# Fitting an antibody to an Lcl C-terminal domain

A tryptophan sits midway along a loop, flanked by prolines and cysteines, in our target: an Lcl C-terminal domain-containing protein from Xanthomonadales. The binder is an antibody's pair of variable domains. Every structure and outcome here is computed, and none comes from a measurement.

Target sequence: MLTLKIHPEGTVDIGIDSPAAGITVSAPAPLLPPKLEWSATLCDGKSVDYAAAEKACAALGEGWRLPTRMELESILDLTRHNPAIDTVRFPDTKSDWYWTSTPCSWAPSCAWIVSFDRGDAGHNDRYGKACVRAVRVVSAGQ

Starting antibody: VH: QVQLKESGPGILQPSQTLSLTCSFSGFSLSDSGVIVSWIRQPSGKGLEWLAHINWQDNKIYNPSLKSRLKISKDTSNNQVFLKITSVDTADTATYYCVQIGEHYWGQGTSVTVSS VL: DIVLTQSPGSLAVSLGQRATISCRASESLLYDGSNYLHWYQQKPGQPPKLLIYRASNRASGIPDRFSGSGSRTDFTLTINPVEADDVATYYCQQNYEPPLTFGAGTKLEIK

Structure prediction before any mutation:
């Protein structure tokens, strides 16, 4: 018999009606997003095509890459605009479109872009231009 | 309602420049991610992509024809243009303008390069 | 350039039967879980009309008898059952990378 117990904090315990096979589904540390490290705006604040954006991120060293749309949206501050970000943390953010690595709906040669003017999402072909900010997952214990 | 309509010269002679206009409505080239392309089809044959232009005026050309192609736009008038220089009979085709992201096609315009 | 090879070049099928059209790409079209291959129908005197996008998704207004399958380099368009209105040429098309390329087409006729 399978049992479920849902805790007020959102964790779920899954038990099989055998004490030796009890399975707990909780809100483990993995429910927290991975810790991310962000670069400054790259390319001297200039808009570049996608290939140049990837190169700029790779030039920062191991683990640096373009963010996914979800990752980049995570640093938006929609209570602000022009730019829509905490400028104490990110003082060099342009009020402009930034590349993501997330493909758009019609082609992998097209990717999502995020505006830090007001926080809009958009699309751009990878031969179009946008600003660049790299991200890296902070490993081990962070 | 998205609509695209091509216009062109109908008939021209070898060595001339083919000029095509795409007039459209229901979307704007100021909208992020919008791409308009030109595709041609010789009678009874397959489809060949020529070029596209995006909302930021970024232009990509078919490498086999790149030296002869020029794409441009007029965002305020909802128009995209294609020029093909030094035409010959191989350029005889129906020419379509296409809004790529939504897969909307114009009706096409027939172009004949007479020998 | 990514080459798309369609087979057969032409196909004659009885009304009510199944038609199967193949498209093979010279490179994988898979990116981030999606295959960037599309199917178009073109009737004489008309522009191409989108049937299937990203290998298996029917475009708006396309009946259930049209379906797409396949992944990476091998793709199939299936029409089942074939109706008289399906007389057309069918093209596969990739937008995985520029230049955008099309298959040579498959002409469907009613036997």
């Amino acid at each position: 018999m399978l049992t479920l117990k849902i805790h007020p904090e959102g964790t779920v315990d899954i038990g099989i009606d055998s004490p030796a096979a009890g399975i707990t589904v909780s809100a483990p540390a993995p429910l927290l997003p991975p810790k991310l490290e962000w670069s400054a705006t790259l390319c001297d604040g200039k808009s570049v095509d996608y290939a140049a954006a990837e190169k700029a991120c790779a030039a920062l060293g191991e683990g640096w890459r373009l963010p996914t749309r979800m990752e980049l949206e995570s640093i938006l501050d929609l209570t602000r605009h022009n730019p829509a970000i905490d400028t104490v943390r990110f003082p060099d953010t342009k009020s402009d479109w930034y590349w993501t690595s997330t493909p758009c709906s019609w082609a992998p040669s097209c990717a999502w872009i995020v505006s830090f003017d007001r926080g809009d999402a958009g699309h751009n072909d990878r031969y179009g231009k946008a600003c660049v900010r790299a991200v890296r997952v902070v490993s081990a214990g962070q | 309602q998205v609509q695209l309509k091509e216009s062109g010269p109908g008939i021209l002679q070898p060595s001339q420049t083919l000029s095509l206009t795409c007039s459209f409505s229901g979307f704007s080239l100021s909208d992020s991610g919008v791409i308009v392309s030109w595709i041609r089809q010789p009678s009874g044959k397959g489809l060949e992509w020529l070029a596209h232009i995006n909302w930021q005026d970024n232009k990509i050309y078919n490498p086999s024809l790149k030296s002869r192609l020029k794409i441009s736009k007029d965002t305020s008038n909802n128009q995209v243009f294609l020029k093909i220089t030094s035409v010959d009979t191989a350029d005889t085709a129906t020419y379509y303008c296409v809004q790529i992201g939504e897969h909307y096609w114009g009706q096409g315009t027939s172009v004949t390069v007479s020998s | 350039d990514i080459v798309l090879t369609q087979s057969p070049g032409s196909l004659a099928v009885s009304l009510g039967q199944r038609a199967t059209i193949s498209c093979r790409a010279s490179e994988s079209l898979l990116y981030d879980g999606s295959n960037y291959l599309h199917w178009y129908q073109q009737k004489p005197g008309q522009p191409p009309k989108l049937l299937i996008y990203r290998a298996s998704n029917r475009a708006s207004g396309i009946p259930d008898r049209f379906s797409g399958s396949g992944s990476r380099t091998d793709f199939t368009l299936t029409i089942n059952p074939v109706e008289a209105d399906d007389v057309a040429t069918y093209y596969c098309q990739q937008n995985y990378e520029p230049p955008l390329t099309f298959g040579a087409g498959t002409k469907l006729e009613i036997k």

Numbering runs sequentially along each chain, not by an antibody scheme. Antibody residues are labelled heavy-chain or light-chain, and unlabelled numbered residues belong to the target. CDRs are the antibody's binding loops.

At the start, the light chain covers the loop around Trp106, while the heavy chain meets Trp97 and the strand from His123 to Asp125. Both reach Tyr127. Each round is compared with the working design, the best so far.

## Round 1

What follows from heavy-chain S32P and I35L in CDR-H1, with H103Y in CDR-H3?

Prediction: The modelled interaction gets much weaker, so the starting antibody stays. Heavy-chain Ser32 originally rests against Trp97, while the other two positions contribute little contact. Proline could strain the loop, but the variant has no reliable pose in which to check that.

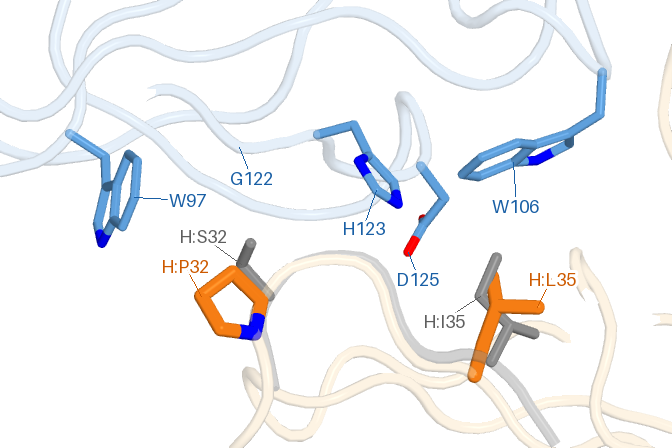
Heavy-chain S32P and I35L near Trp97, His123 and Asp125, with old side chains gray, new ones orange and target residues blue. Throughout, dashed lines are the polar contacts of just the one model drawn; the description keeps to bonds found in a majority of the models.

## Round 2

How does the design respond to heavy-chain I100Y and G101K in CDR-H3, plus light-chain L100Y in CDR-L3?

Prediction: The edits are expected to help, and all three enter the working design. These positions previously made little or no contact. Now the heavy-chain tyrosine meets Ser109, the light-chain tyrosine meets Tyr127, and the lysine lies against Trp106 and His123, hydrogen-bonding to the latter. Longer side chains plausibly fill unused space, although the pose also shifts.

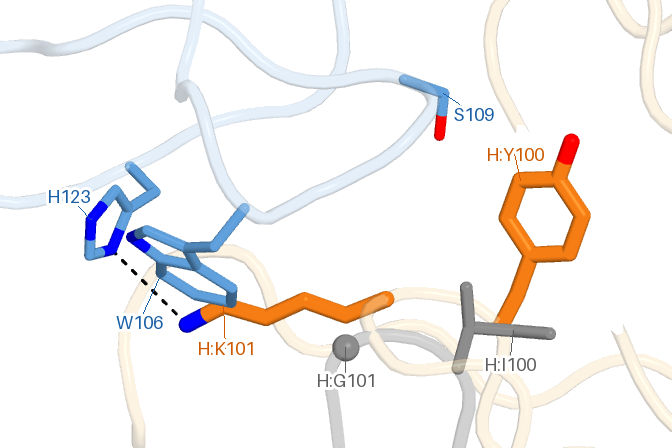
Heavy-chain G101K and I100Y with Trp106, Ser109 and His123.

## Round 3

What about heavy-chain S32V together with light-chain R54P in CDR-L2?

Prediction: The modelled interaction gets stronger, and both edits carry forward. Valine trades the serine's hydrogen bond to the His123 backbone for packing on Trp97, a natural partner for a nonpolar group. Proline gives up the arginine's contact with Pro108 and its bonds to the Cys104 and Ala107 backbones, only grazing Ser105 and Trp106. The pose shifts again, and contacts alone do not explain the gain.

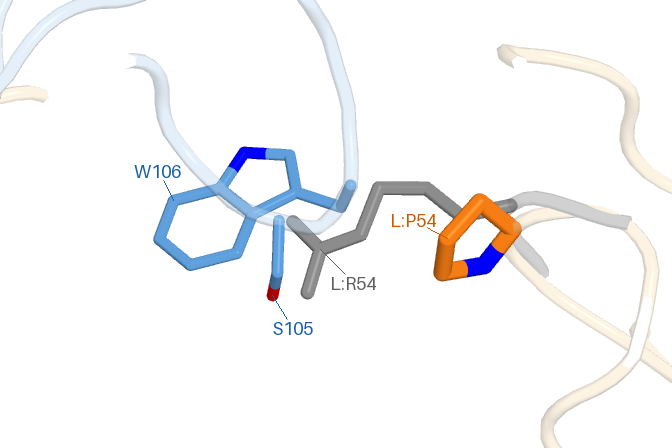
Light-chain R54P near Ser105 and Trp106, with the old binder laid onto the new pose.

## Round 4

Where do heavy-chain H52R and W55H in CDR-H2, combined with heavy-chain K101N, lead?

Prediction: They are expected to hurt badly and are dropped. Arginine turns a marginal contact with Asp125 into a salt bridge. However, the smaller histidine loses the tryptophan's packing and hydrogen bond at Asn124, which may cost more. Asparagine, like the lysine in this pose, only brushes His123.

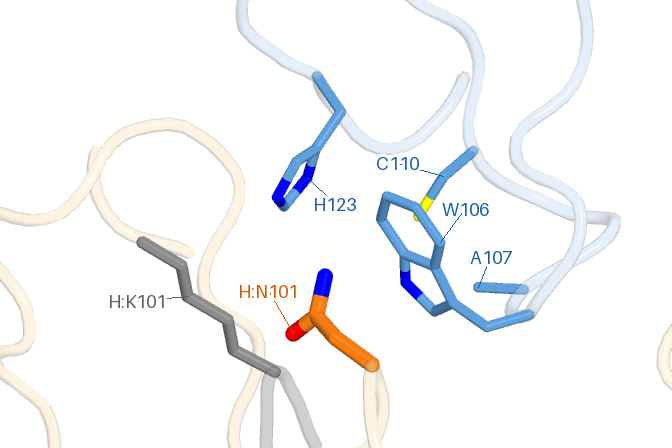
Heavy-chain K101N among Trp106, Ala107, Cys110 and His123.

## Round 5

What happens with heavy-chain G33S, I35R and N54D, alongside light-chain Y36V in CDR-L1?

Prediction: The modelled interaction weakens sharply, leaving the working design as it is. Serine adds contacts with His123, and arginine forms a salt bridge to Asp125. But heavy-chain Asn54's hydrogen bonds to Asn124 and Asp125 vanish; aspartate lacks the amide's donor and may repel Asp125. Valine also loses the tyrosine's bond to the Cys104 backbone and nearly all its coverage of Trp106 through Pro108.

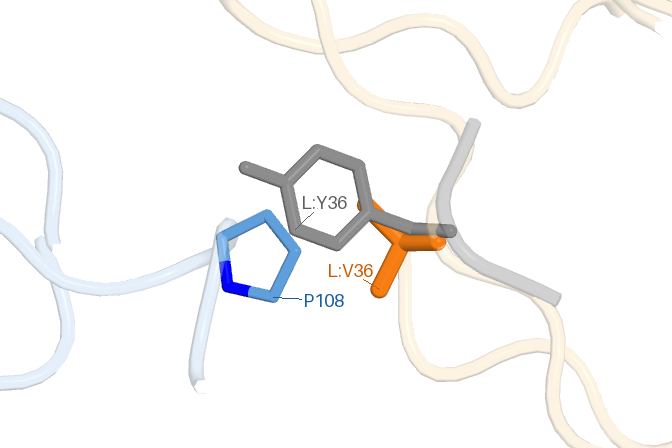
Light-chain Y36V near Pro108, with the old binder laid onto the new pose.

## Round 6

How do heavy-chain G33T, W55F and I60L fare with light-chain P54L?

Prediction: A large drop in modelled strength rules them out. No trustworthy pose emerges, so any cause is a guess. Phenylalanine lacks the ring NH available to heavy-chain Trp55 for bonding to Asn124. Threonine may crowd the spot where heavy-chain Gly33 pairs with the His123 backbone.

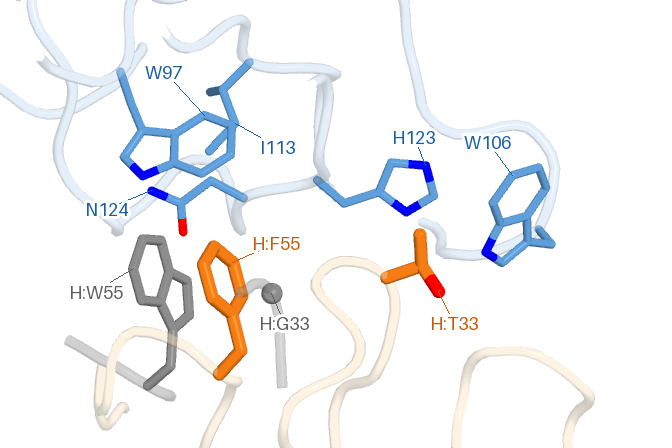
Heavy-chain W55F and G33T near Trp97, His123 and Asn124.

## Round 7

What is the effect of heavy-chain V32I with light-chain Y31W in CDR-L1 and Y96F in CDR-L3?

Prediction: This set is expected to hurt and is left behind. Isoleucine keeps the contact with Trp97. Tryptophan retains Pro103 and reaches Tyr50, Cys110 and Ala111, but loses Pro108 and a hydrogen bond to Arg126. Phenylalanine also leaves Pro108, bonding through its backbone to Ser109 and Arg126. Aromatic rings stack well on proline, so those departures may outweigh the additions.

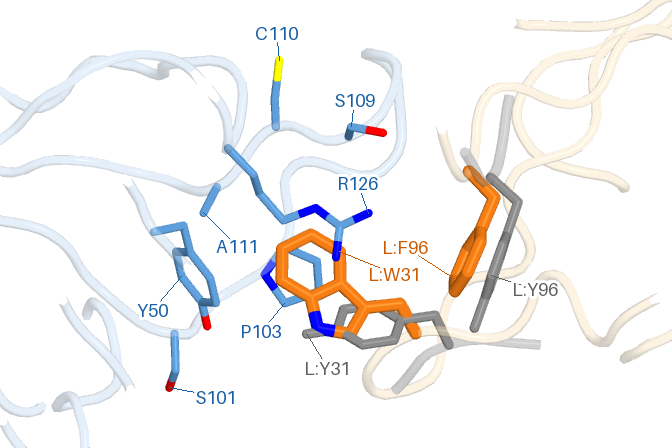
Light-chain Y31W and Y96F with Tyr50, Pro103, Ser109 and Arg126.

## Round 8

What comes of heavy-chain N58K in CDR-H2 plus light-chain Y31V, Y36L and P98F?

Prediction: The modelled interaction is far weaker, and nothing is kept. Valine and leucine lose almost all the contact the two tyrosines make along the Trp106 loop, probably through shorter reach. Lysine still lies against Tyr127 and Gly128, without the asparagine's hydrogen bonds. Phenylalanine simply takes over the proline's contact with Tyr127.

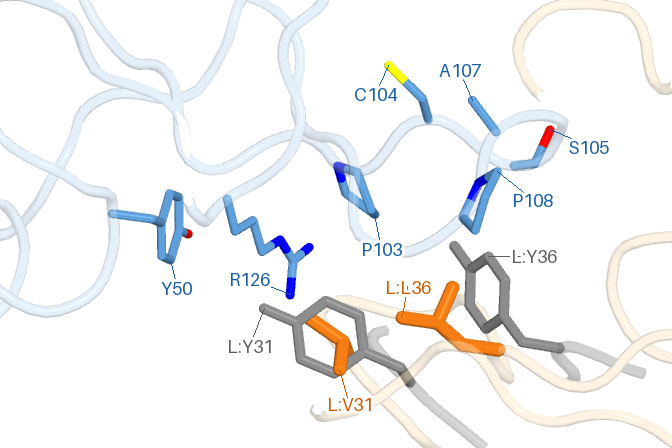
Light-chain Y36L and Y31V near Pro103, Cys104, Pro108 and Arg126.

## Round 9

How does the antibody take heavy-chain I35L, N58S and I60V, with light-chain S34N in CDR-L1?

Prediction: The modelled interaction strengthens, making this the working design. Leucine packs against Asp125, which isoleucine scarcely reached. Serine keeps only the asparagine's bond to the Tyr127 backbone, and valine preserves the packing on Tyr127. The light-chain position has no steady contact either way. No edit can take sole credit, but I35L also appeared in round 1: an edit's fate depends on its companions.

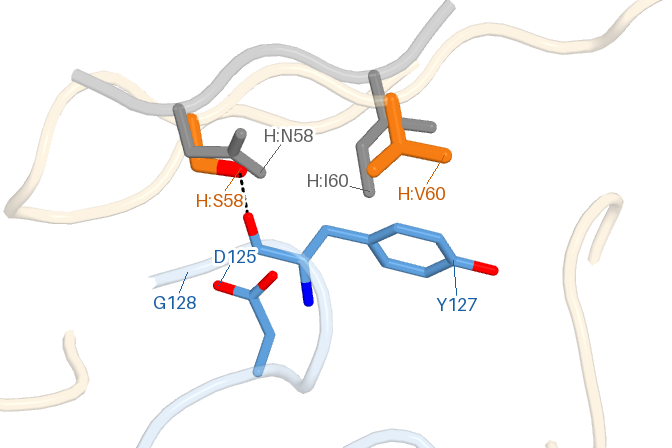
Heavy-chain N58S and I60V beside Asp125, Tyr127 and Gly128.

## Round 10

What do heavy-chain G33Y and V60L do when joined by light-chain D32P and Y96L?

Prediction: They are expected to hurt considerably and are discarded. The new tyrosine covers Gly122 and His123, where glycine made little contact, and the heavy-chain leucine still meets Tyr127. On the light chain, proline loosens the aspartate's contact with Pro103, and leucine loses Pro108. Uncovering these target prolines may be the greater cost.

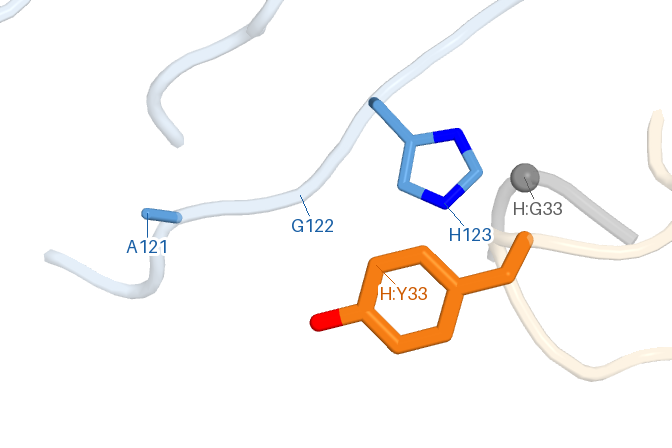
Heavy-chain G33Y against Ala121, Gly122 and His123.

## Round 11

What results from heavy-chain S58G and K101G with light-chain D32E and Y36M?

Prediction: Modelled binding becomes much weaker, so the working design stands. The glycines give up a bond to the Tyr127 backbone and packing on Trp106 and His123. Of the tyrosine's partners, from Cys104 through Pro108, methionine keeps only Pro108. Glutamate still touches Pro103 but, in a shifted pose, approaches the target's similarly charged Glu54.

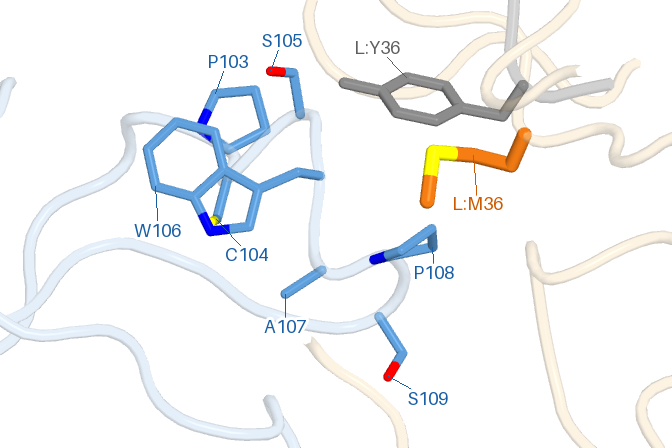
Light-chain Y36M beside the loop from Pro103 to Ser109.

## Round 12

What if heavy-chain Q56W in CDR-H2 accompanies light-chain D32E?

Prediction: The pair is expected to hurt severely and is set aside. The variant's placement is too uncertain to interpret. In the working design, the glutamine hydrogen-bonds to Asn124 and the Lys129 backbone, an arrangement a rigid tryptophan would probably struggle to reproduce.

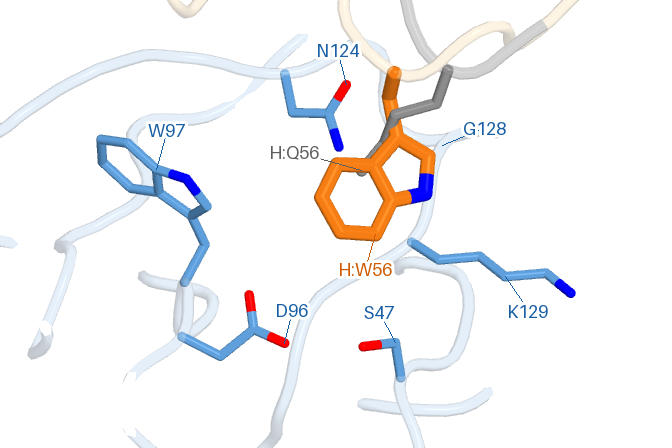
Heavy-chain Q56W near Trp97, Asn124 and Lys129.

## Round 13

How do heavy-chain L35A and Y100S affect the interface?

Prediction: The modelled interaction gets far weaker, and neither edit survives. Leucine's packing on Asp125 disappears, as does the tyrosine's on Trp106 and Ala107. Neither small replacement makes steady contact, suggesting that at least one of these positions needs bulk to reach the target.

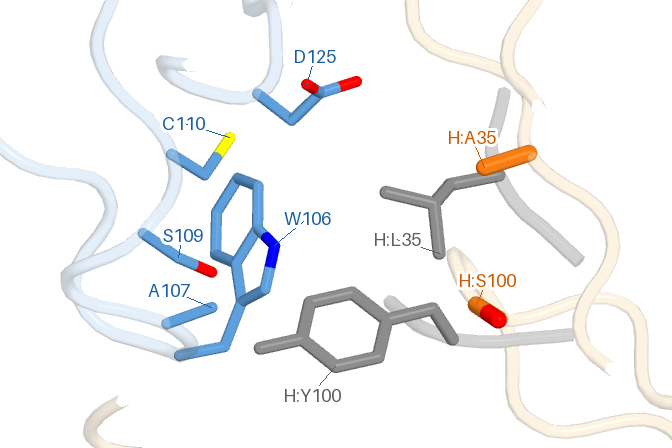
Heavy-chain Y100S and L35A with Trp106, Ala107 and Asp125.

## Round 14

What does pairing heavy-chain G33S with heavy-chain Q56F bring?

Prediction: Modelled strength falls steeply, and the working design is retained. No dependable pose is found. Phenylalanine's side chain cannot supply the glutamine's bonds to Asn124 and Lys129, which fits round 12, though the serine near His123 could share the blame.

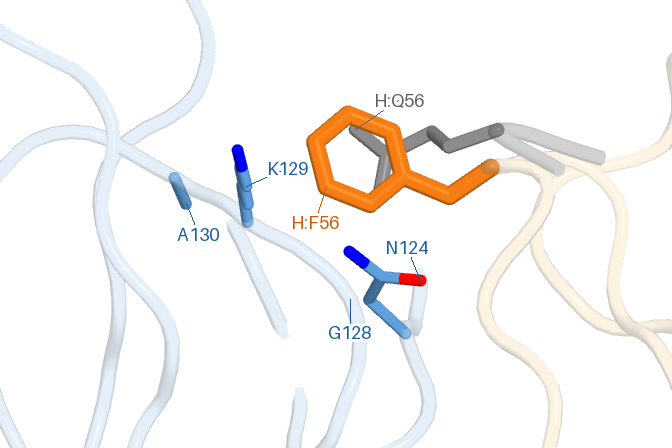
Heavy-chain Q56F near Asn124 and Lys129, with the variant laid onto the earlier design's pose.

## Round 15

Where do heavy-chain W55L and V60I, plus light-chain P98M and Y100H, leave the design?

Prediction: They are expected to hurt greatly, and none is adopted. The complex has no convincing arrangement. The original residues hydrogen-bond to Asn124 and Ser109 and pack on Tyr127. Leucine cannot replace the tryptophan's bond, one possible cause among several.

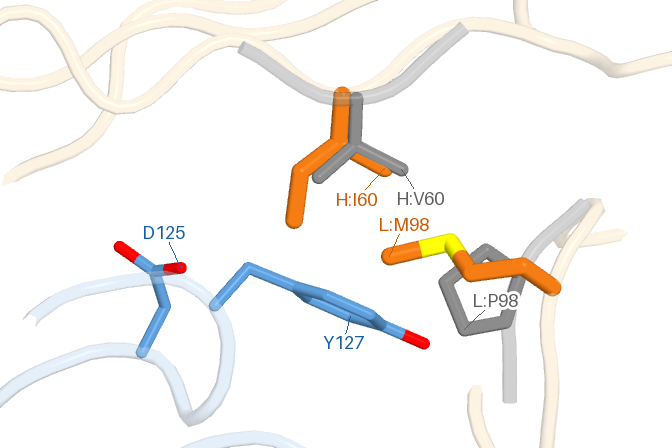
Heavy-chain V60I and light-chain P98M near Asp125 and Tyr127, with the variant laid onto the earlier design's pose.

## Round 16

What is the outcome of heavy-chain Y100H with light-chain Y31R?

Prediction: The modelled interaction gets weaker, so both are dropped. Histidine loses the tyrosine's packing on Trp106 and Ala107. Arginine leaves Pro103 and Pro108 and sits against Arg126, bringing two positive charges together. Light-chain Asp32 gains a salt bridge to Arg126, apparently too little to compensate.

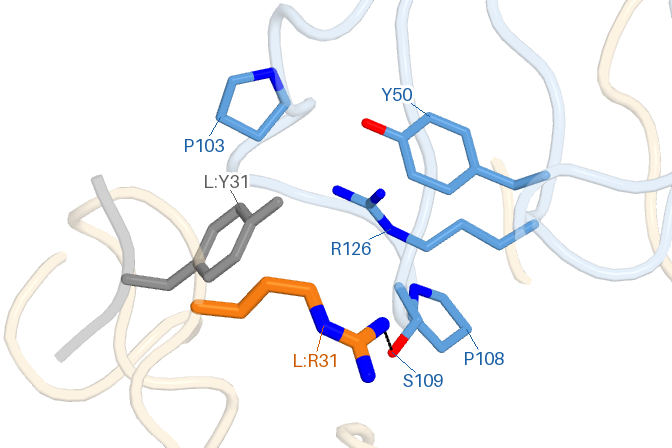
Light-chain Y31R among Pro103, Pro108 and Arg126.

## What the target favors

The best design combines rounds 2, 3 and 9. It is predicted to bind far more strongly than the start, with a confidently modelled interface.

Final antibody: VH: QVQLKESGPGILQPSQTLSLTCSFSGFSLSDVGVLVSWIRQPSGKGLEWLAHINWQDSKVYNPSLKSRLKISKDTSNNQVFLKITSVDTADTATYYCVQYKEHYWGQGTSVTVSS VL: DIVLTQSPGSLAVSLGQRATISCRASESLLYDGNNYLHWYQQKPGQPPKLLIYPASNRASGIPDRFSGSGSRTDFTLTINPVEADDVATYYCQQNYEPPYTFGAGTKLEIK

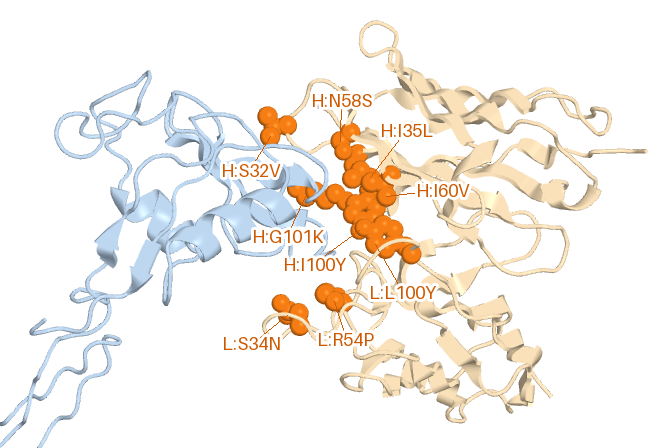
The whole final complex, with the target pale blue, the binder pale orange and side chains that differ from the start as orange spheres.

Because edits always come in groups, each preference is an inference. Along the Trp106 loop, the predictions favor broad aromatic coverage from light-chain Tyr31, Tyr36 and Tyr96 and heavy-chain Tyr100. Heavy-chain Lys101 adds reach to Trp106 and His123, and light-chain Tyr100 hydrogen-bonds to Ser109.

Around Asn124, they favor hydrogen-bonding side chains: heavy-chain Asn54, Trp55 and Gln56. Modest nonpolar groups suit the neighboring surfaces, with heavy-chain Val32 on Trp97, heavy-chain Leu35 on Asp125, and heavy-chain Val60 and light-chain Pro98 on Tyr127, whose backbone bonds to heavy-chain Ser58.

The predictions discourage shrinking those tyrosines, disturbing the bonds to Asn124, enlarging heavy-chain Gly33, or placing like charges near Arg126 or Glu54. A new salt bridge to Asp125 or Arg126 does not rescue any variant here that gives up established packing and hydrogen bonds.